The target is an aminoacyl carrier protein from Tsukamurella. Its binding site is largely helical, with exposed hydrophobic side chains lying among acidic and polar ones, and the design set against it is a minibinder of 94 residues.

Target sequence: MLVGGAVDEAIRSIVAAHGRLTRPIAEIAGGDDLFALGLTSHAAVNVMLAIEDRFTIEFPDASMTKNTFSTLDSLAATVRELAG

Starting binder sequence: SNPEIVRRLKEQLIAAAKEIIPILERAIEISEAGEDPAEEERLRRIAKEKFVGFLVLLKRFKRESGSPELFRRVLENPDIDYMFLLLFQVFPYD

Predicted complex (target, then binder):
């Protein structure tokens, strides 16, 4: 079982590296809408693939939805569910 | 990395995106008209299956290219980018 804080920190690092957001990751709360902050559809896919590599998981085709990538919290929740 | 394999995978990715786009566009058109929910669902299923194949190719392209820059550029290809934009309109939820 992954510790929640480690997942959150890794997700933040990945989104900072690949998300191309309009603000620094430190200024983004877990519930902030990432698409409103500049996350594009192709950047979301890049984030997803980086998460798969980092956590050795595979997102189901059904979880490839806008809602999954909406916030840092929704990404982290999905990762915990898949890695658990 | 083998430049010929990378080039061929890029061509395959673009071709796949061009195949998926009209299916997604038709599904969106039917959805906005509100007239044929069974046909909309059929097209969504077909698009999703084809998209799974696209992801297999994309992950192989990422591995074969070994280059974050090449990977970023293929995702920014106009057809591939447009396909992803449509995909999120058709599949807004899990």
């Amino acid at each position: 079982m992954l510790v929640g804080g480690a997942v959150d920190e890794a997700i933040r690092s990945i989104v900072a590296a690949h998300g191309r957001l309009t603000r620094p990751i430190a200024e983004i709360a877990g519930g902030d809408d990432l698409f409103a902050l500049g996350l594009t559809s192709h950047a979301a896919v890049n984030v997803m693939l980086a998460i798969e590599d980092r956590f050795t998981i595979e997102f189901p085709d059904a979880s490839m939805t806008k809602n999954t990538f909406s916030t840092l919290d929704s990404l982290a929740a999905t990762v915990r569910e898949l890695a658990g | 990395s083998n430049p010929e394999i990378v080039r061929r995978l890029k061509e395959q990715l673009i071709a796949a995106a061009k195949e998926i786009i009209p299916i997604l566009e038709r599904a969106i058109e039917i959805s906005e008209a509100g007239e044929d929910p069974a046909e909309e669902e059929r097209l969504r299923r077909i698009a999703k299956e084809k998209f799974v194949g696209f992801l297999v190719l994309l992950k192989r392209f990422k591995r074969e290219s070994g280059s974050p820059e090449l990977f970023r550029r293929v995702l920014e290809n106009p057809d591939i980018d447009y396909m992803f934009l449509l995909l999120f309109q058709v599949f807004p939820y899990d």

At the outset, binder helix 2 meets the target's hydrophobic L49 and M64 and its acidic E52, D53, E58 and D61. Helix 3 lies against target N46 and L49, helix 4 covers the region around target S41 and V45, and the closing loop reaches target T65 and N67. All structures and outcomes are computed rather than measured, with each edit's effect inferred from how a model rates the predicted interface. Each round edits the current lead, which is initially the starting binder.

## Round 1: positions 59 and 84

Changing K to Y at position 59 and F to W at position 84 gives a poorer predicted binder. In the current lead, K59 rests against target L49 and forms salt bridges with target E52 and E58, while F84 contacts target V45. The variant cannot be placed reliably on the target. Lost charge is a plausible cause, although the larger ring at 84 may contribute.

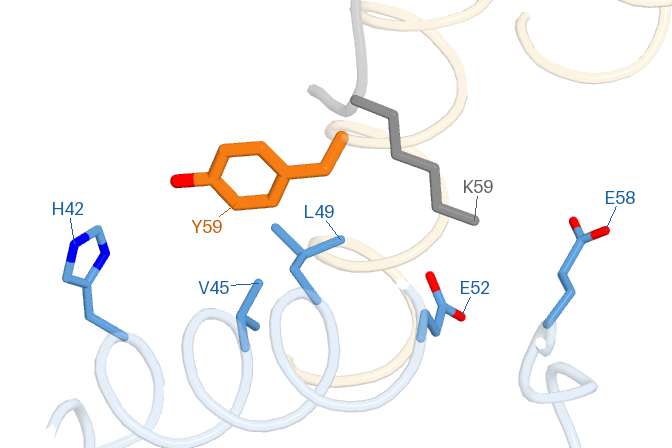
The edit of K to Y at position 59, with the old side chain in gray, the new one in orange, and target H42, V45, L49, E52 and E58 in blue. Throughout, dashed lines are the polar contacts of just the one model drawn; the discussion ignores those that don't recur across predictions.

## Round 2: positions 59 and 71

With K to Y at position 59 and F to R at position 71, the design underperforms in silico. Besides giving up the lysine's charge, it puts a charged group where binder F71 lies against target N46 and L49. Either change could be costly, and the modelled binding mode is too uncertain to separate them.

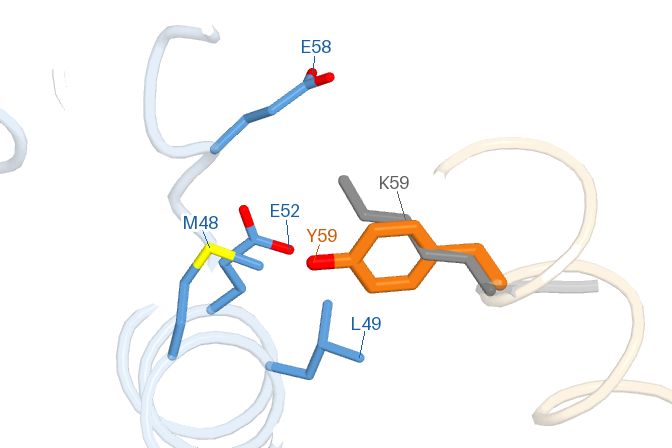
The edit of K to Y at position 59, overlaid on the earlier design's pose, with target M48, L49, E52 and E58.

## Round 3: position 58

The edit is L to S at position 58, and its predicted effect is negative. Binder L58 makes a hydrophobic contact from helix 2 to target L49. The variant has no dependable placement, but a small, polar serine probably covers that leucine poorly.

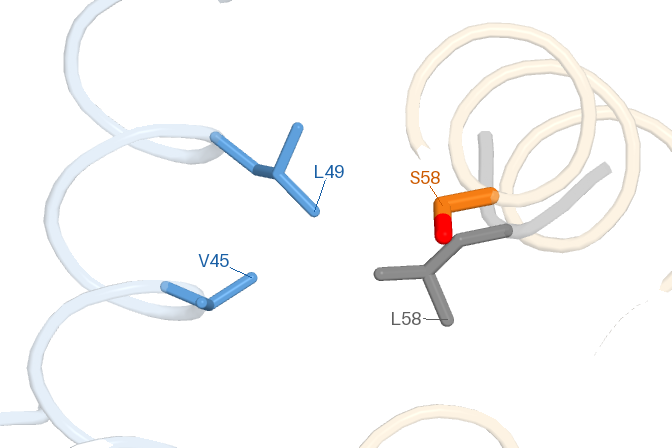
The edit of L to S at position 58, beside target V45 and L49.

## Round 4: positions 59 and 62

Combining K to A at position 59 with K to R at position 62 yields a poorer predicted binder, so the starting design remains the current lead. The variant's position on the target is unresolved. Arginine could in principle preserve the salt bridge from binder K62 to target D53, whereas alanine cannot pair with target E52 or E58, making position 59 the likelier cause.

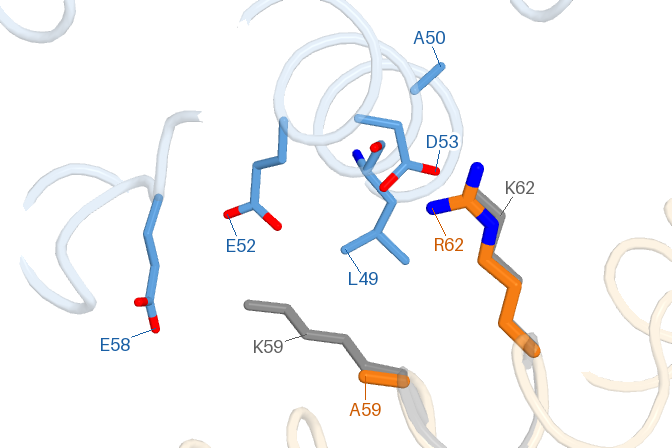
The edits of K to A at position 59 and K to R at position 62, overlaid on the earlier design's pose, with target L49, A50, E52, D53 and E58.

## Round 5: positions 59 and 85

A variant with K to R at position 59 and L to D at position 85 outperforms the current lead in silico by a wide margin, and both edits are carried forward. Binder R59 keeps the salt bridge to target E52, lies against E58 and hydrogen bonds to the backbone of target F59. Arginine's broad guanidinium group is well suited to engaging several partners at once.

On helix 4, L85 only grazes target S41, whereas D85 hydrogen bonds to it, giving the serine a polar partner. Binder L55, D81 and F84 also gain packing against target M64, H42 and S41, respectively. Both edits make chemical sense, and the gain cannot be assigned to either alone.

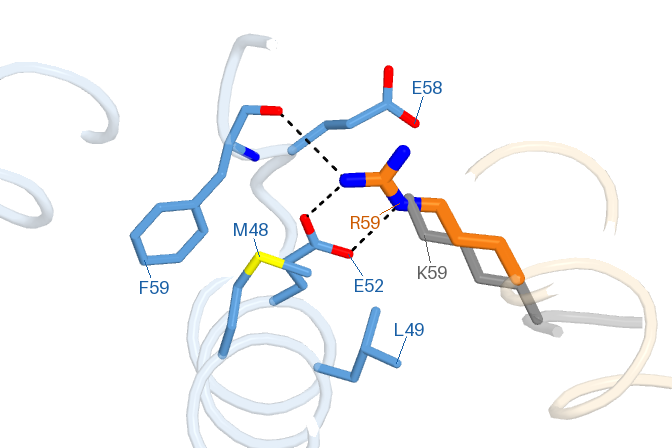
The edit of K to R at position 59, among target M48, L49, E52, E58 and F59.

## Round 6: position 59

Editing R to A at position 59 has a strongly negative predicted effect. A methyl group can reproduce neither the salt bridge to target E52 nor the hydrogen bond to the target backbone, and no well-defined complex emerges. This single edit shows that the current lead depends on the arginine even with D85 present.

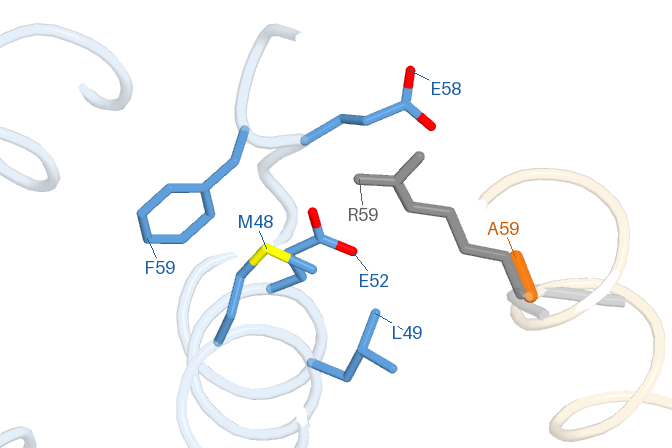
The edit of R to A at position 59, overlaid on the earlier design's pose, with target M48, L49, E52, E58 and F59.

## Round 7: position 94

Changing D to N at position 94 produces a better predicted binder, which becomes the current lead. Before the edit, the binder's terminal aspartate only brushes target A62 and T65. The asparagine hydrogen bonds to target T65 and T68, and binder Y93 settles against target N67. An amide can donate as well as accept hydrogen bonds, which may suit these threonines better than a carboxylate does.

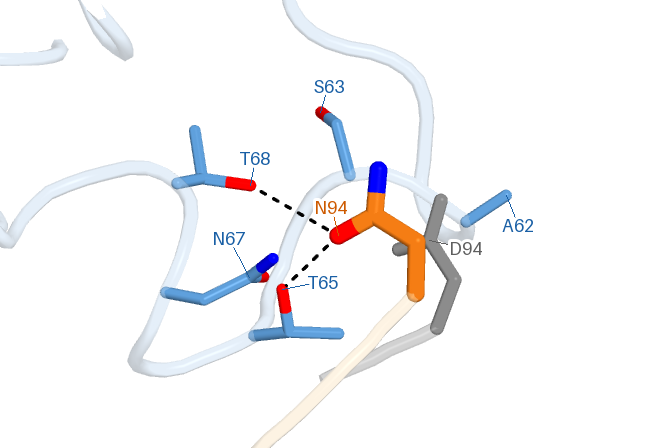
The edit of D to N at position 94, near target A62, S63, T65, N67 and T68.

## Round 8: positions 85 and 91

With D to L at position 85 and F to Y at position 91, the design underperforms markedly in silico. Leucine forfeits the hydrogen bond to target S41, and Y91 has no stable target contact, where F91 makes a backbone hydrogen bond with target K66. Other contacts rearrange: binder F88 gains packing on target V45 and M64, for example, while R59 loses a salt bridge to target E58. The missing polar bonds may explain the decline, but neither edit is isolated.

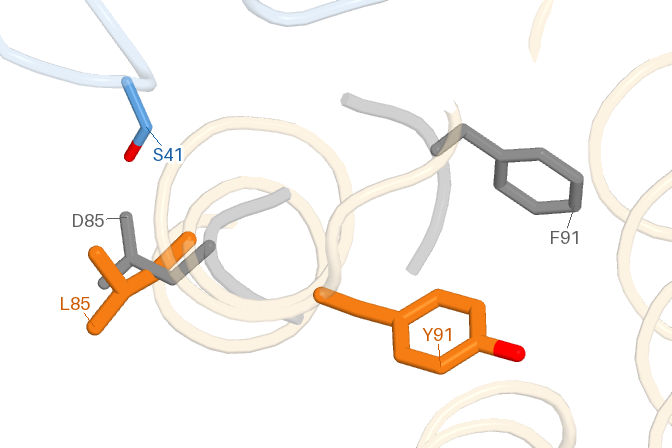
The edits of F to Y at position 91 and D to L at position 85, with the old binder overlaid on the new pose and target S41 drawn.

## Round 9: positions 71 and 81

The edits are F to L at position 71 and D to A at position 81. Their predicted effect is positive, and both pass into the current lead. Binder L71 contacts target L49 as the phenylalanine does, and A81 stays against target H42 without the aspartate's hydrogen bond. Elsewhere, binder L75 gains contact with target V45, L55 leaves target M64, and R59 trades its salt bridge with target E58 for a bond to the backbone of target F59. Smaller nonpolar side chains appear sufficient here, though these mixed changes do not clearly explain the gain.

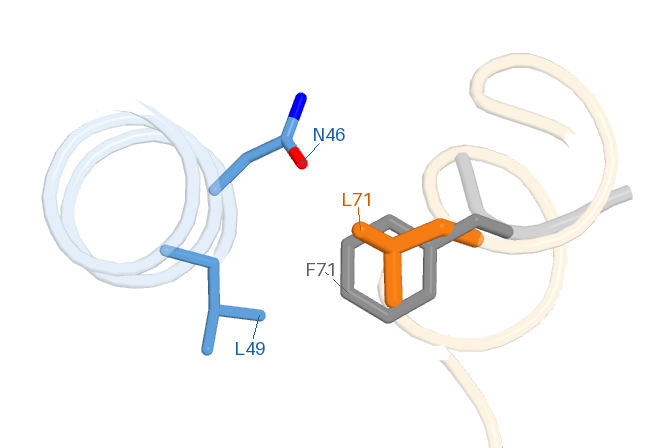
The edit of F to L at position 71, beside target N46 and L49.

## Round 10: position 52

Editing V to A at position 52 leaves predicted binding about the same, and the current lead stands. The shorter side chain all but loses touch with target D61, and binder K48 also stops packing there. These contacts therefore seem to contribute little.

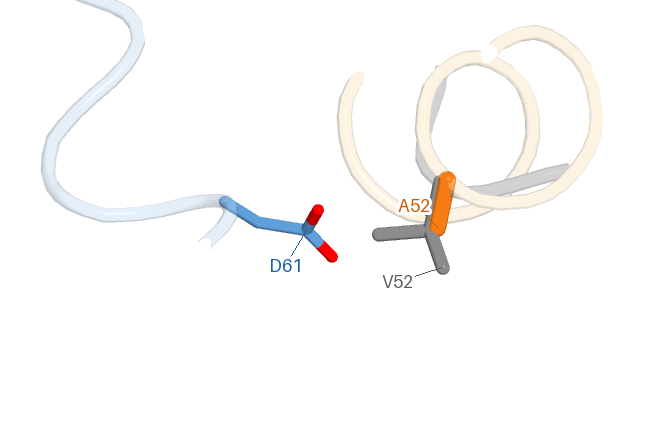
The edit of V to A at position 52, beside target D61.

## Round 11: position 48

For K to R at position 48, the predicted effect is neutral, and the edit is not kept. Both long, basic side chains lie against target D61. Arginine finds no additional partner here, which may be why the two behave alike.

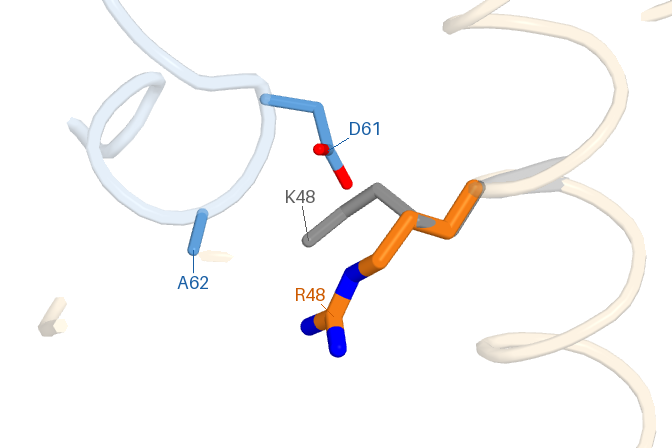
The edit of K to R at position 48, near target D61 and A62.

## Round 12: positions 72 and 88

Pairing R to K at position 72 with F to M at position 88 gives a much poorer predicted binder. Position 72 holds a positive charge near target R20 in either case. Binder F88 nestles among target F35, S41, T65, K66 and F69, whereas methionine no longer reaches T65 or F69. The backbone hydrogen bonds from binder F91 and P92 to target K66 and N67 also disappear, as does the bond from R59 to the target backbone. The rigid ring may fill this hollow and steady the adjoining loop, although the paired edit leaves that unproven.

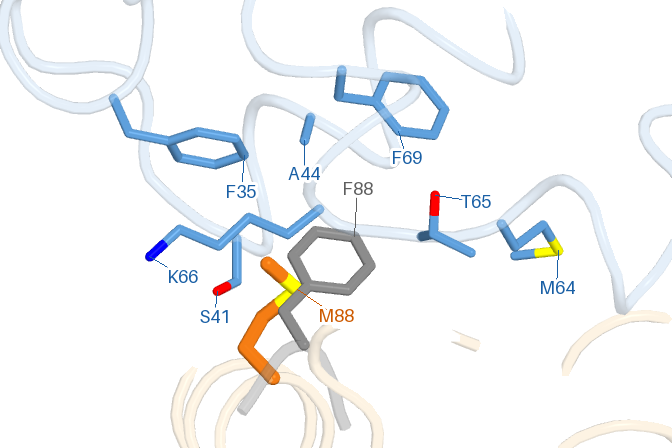
The edit of F to M at position 88, among target F35, S41, A44, M64, T65, K66 and F69.

## Round 13: positions 52 and 62

A variant with V to N at position 52 and K to H at position 62 roughly matches the current lead in silico and is not adopted. Binder N52 adds a hydrogen bond to target D61. H62 hydrogen bonds to target D53, replacing the lysine's salt bridge and losing its contact with target L49. Both positions may tolerate polar alternatives, or the effects may cancel.

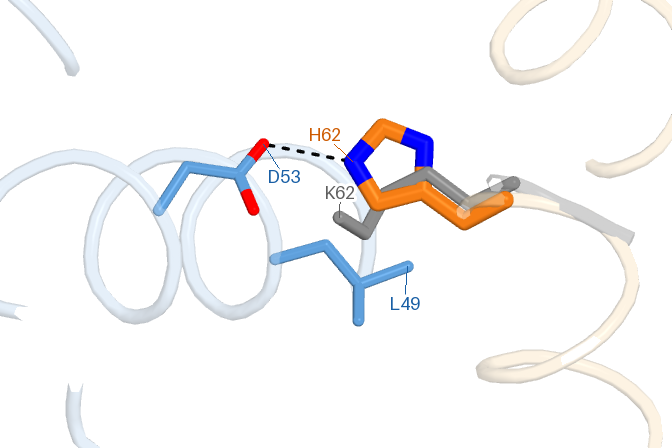
The edit of K to H at position 62, beside target L49 and D53.

## Round 14: positions 59 and 75

The edits are R to F at position 59 and L to R at position 75, and the predicted effect is sharply negative. Phenylalanine offers no charge to target E52, while arginine brings charge to where binder L75 rests on target V45 and N46. With no trustworthy model of the complex, both mismatches remain possible causes.

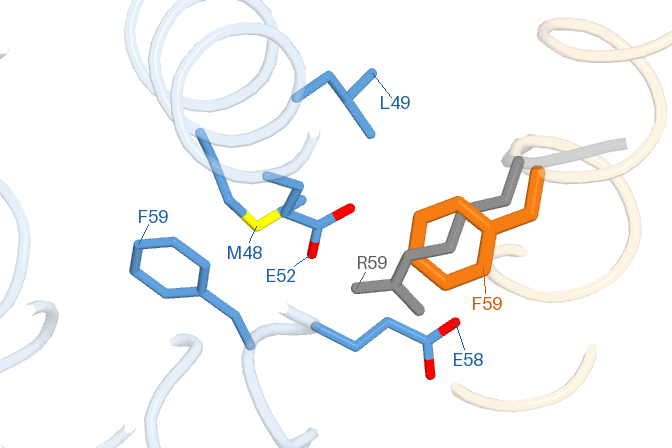
The edit of R to F at position 59, overlaid on the earlier design's pose, with target M48, L49, E52, E58 and F59.

## Round 15: positions 58 and 85

With L to W at position 58 and D to Y at position 85, the design underperforms in silico. Binder W58 still contacts target L49, but K62 leaves that leucine and shifts its salt bridge from target D53 to E52. Y85 scarcely meets target S41, and the hydrogen bond is lost. Added bulk on helix 2, the missing bond, or both could be responsible.

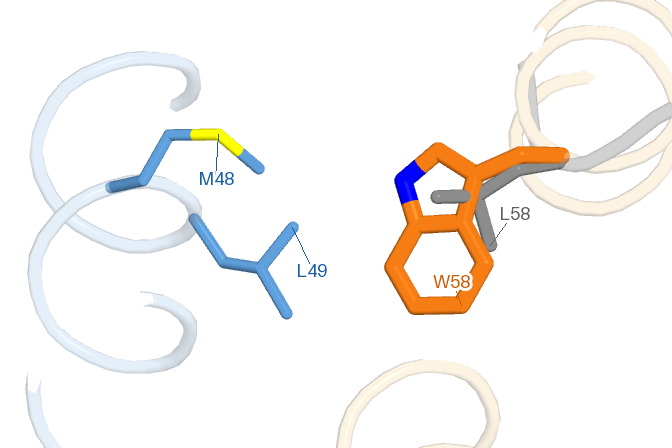
The edit of L to W at position 58, with the old binder overlaid on the new pose, beside target M48 and L49.

## Round 16: positions 5 and 93

Changing I to A at position 5 and Y to D at position 93 gives a comparable predicted binder, and neither edit is retained. Position 5, on helix 1, has no lasting target contact in either form. Binder D93 only skims target T65 and N67, so the tyrosine's packing on N67 appears dispensable.

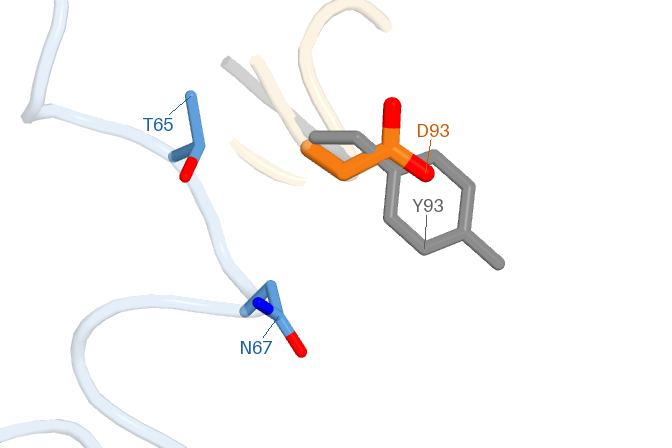
The edit of Y to D at position 93, near target T65 and N67.

## The final design and what the predictions favor

The best design overall comes from round 9. It carries K to R at position 59, F to L at position 71, D to A at position 81, L to D at position 85 and D to N at position 94. It is a far better predicted binder than the start, and its interface is modelled with confidence.

Final binder sequence: SNPEIVRRLKEQLIAAAKEIIPILERAIEISEAGEDPAEEERLRRIAKEKFVGFLVLLRRFKRESGSPELLRRVLENPDIAYMFDLLFQVFPYN

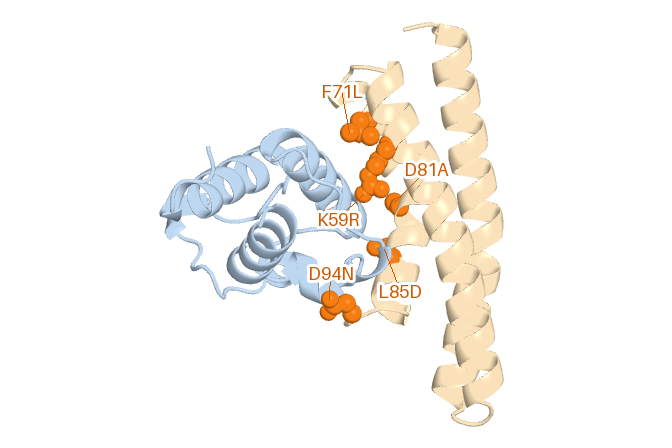
The whole final complex, with the target in pale blue, the binder in pale orange, and side chains that differ from the start as orange spheres.

The predictions most clearly favor arginine at binder position 59, where it pairs with target E52 and bonds to the backbone of target F59. Every variant with an uncharged residue there fares worse. They also favor hydrophobic cover over target L49 and V45, supplied by leucines at binder positions 58, 71 and 75 and phenylalanine at 84. On evidence from paired edits, they prefer aspartate at 85 as a partner for target S41, and phenylalanine at 88 against target F35 and F69.

The binder's closing loop holds target K66 and N67 through backbone hydrogen bonds. Asparagine is favored over aspartate at 94, although its own hydrogen bonds do not persist in the final model. Alanine suffices at 81, and binder positions 5, 48, 52, 62 and 93 appear more permissive. The predictions disfavor serine at 58 and, less certainly because the edits come in pairs, arginine at 71 or 75, tryptophan at 58 or 84, leucine or tyrosine at 85, and methionine at 88.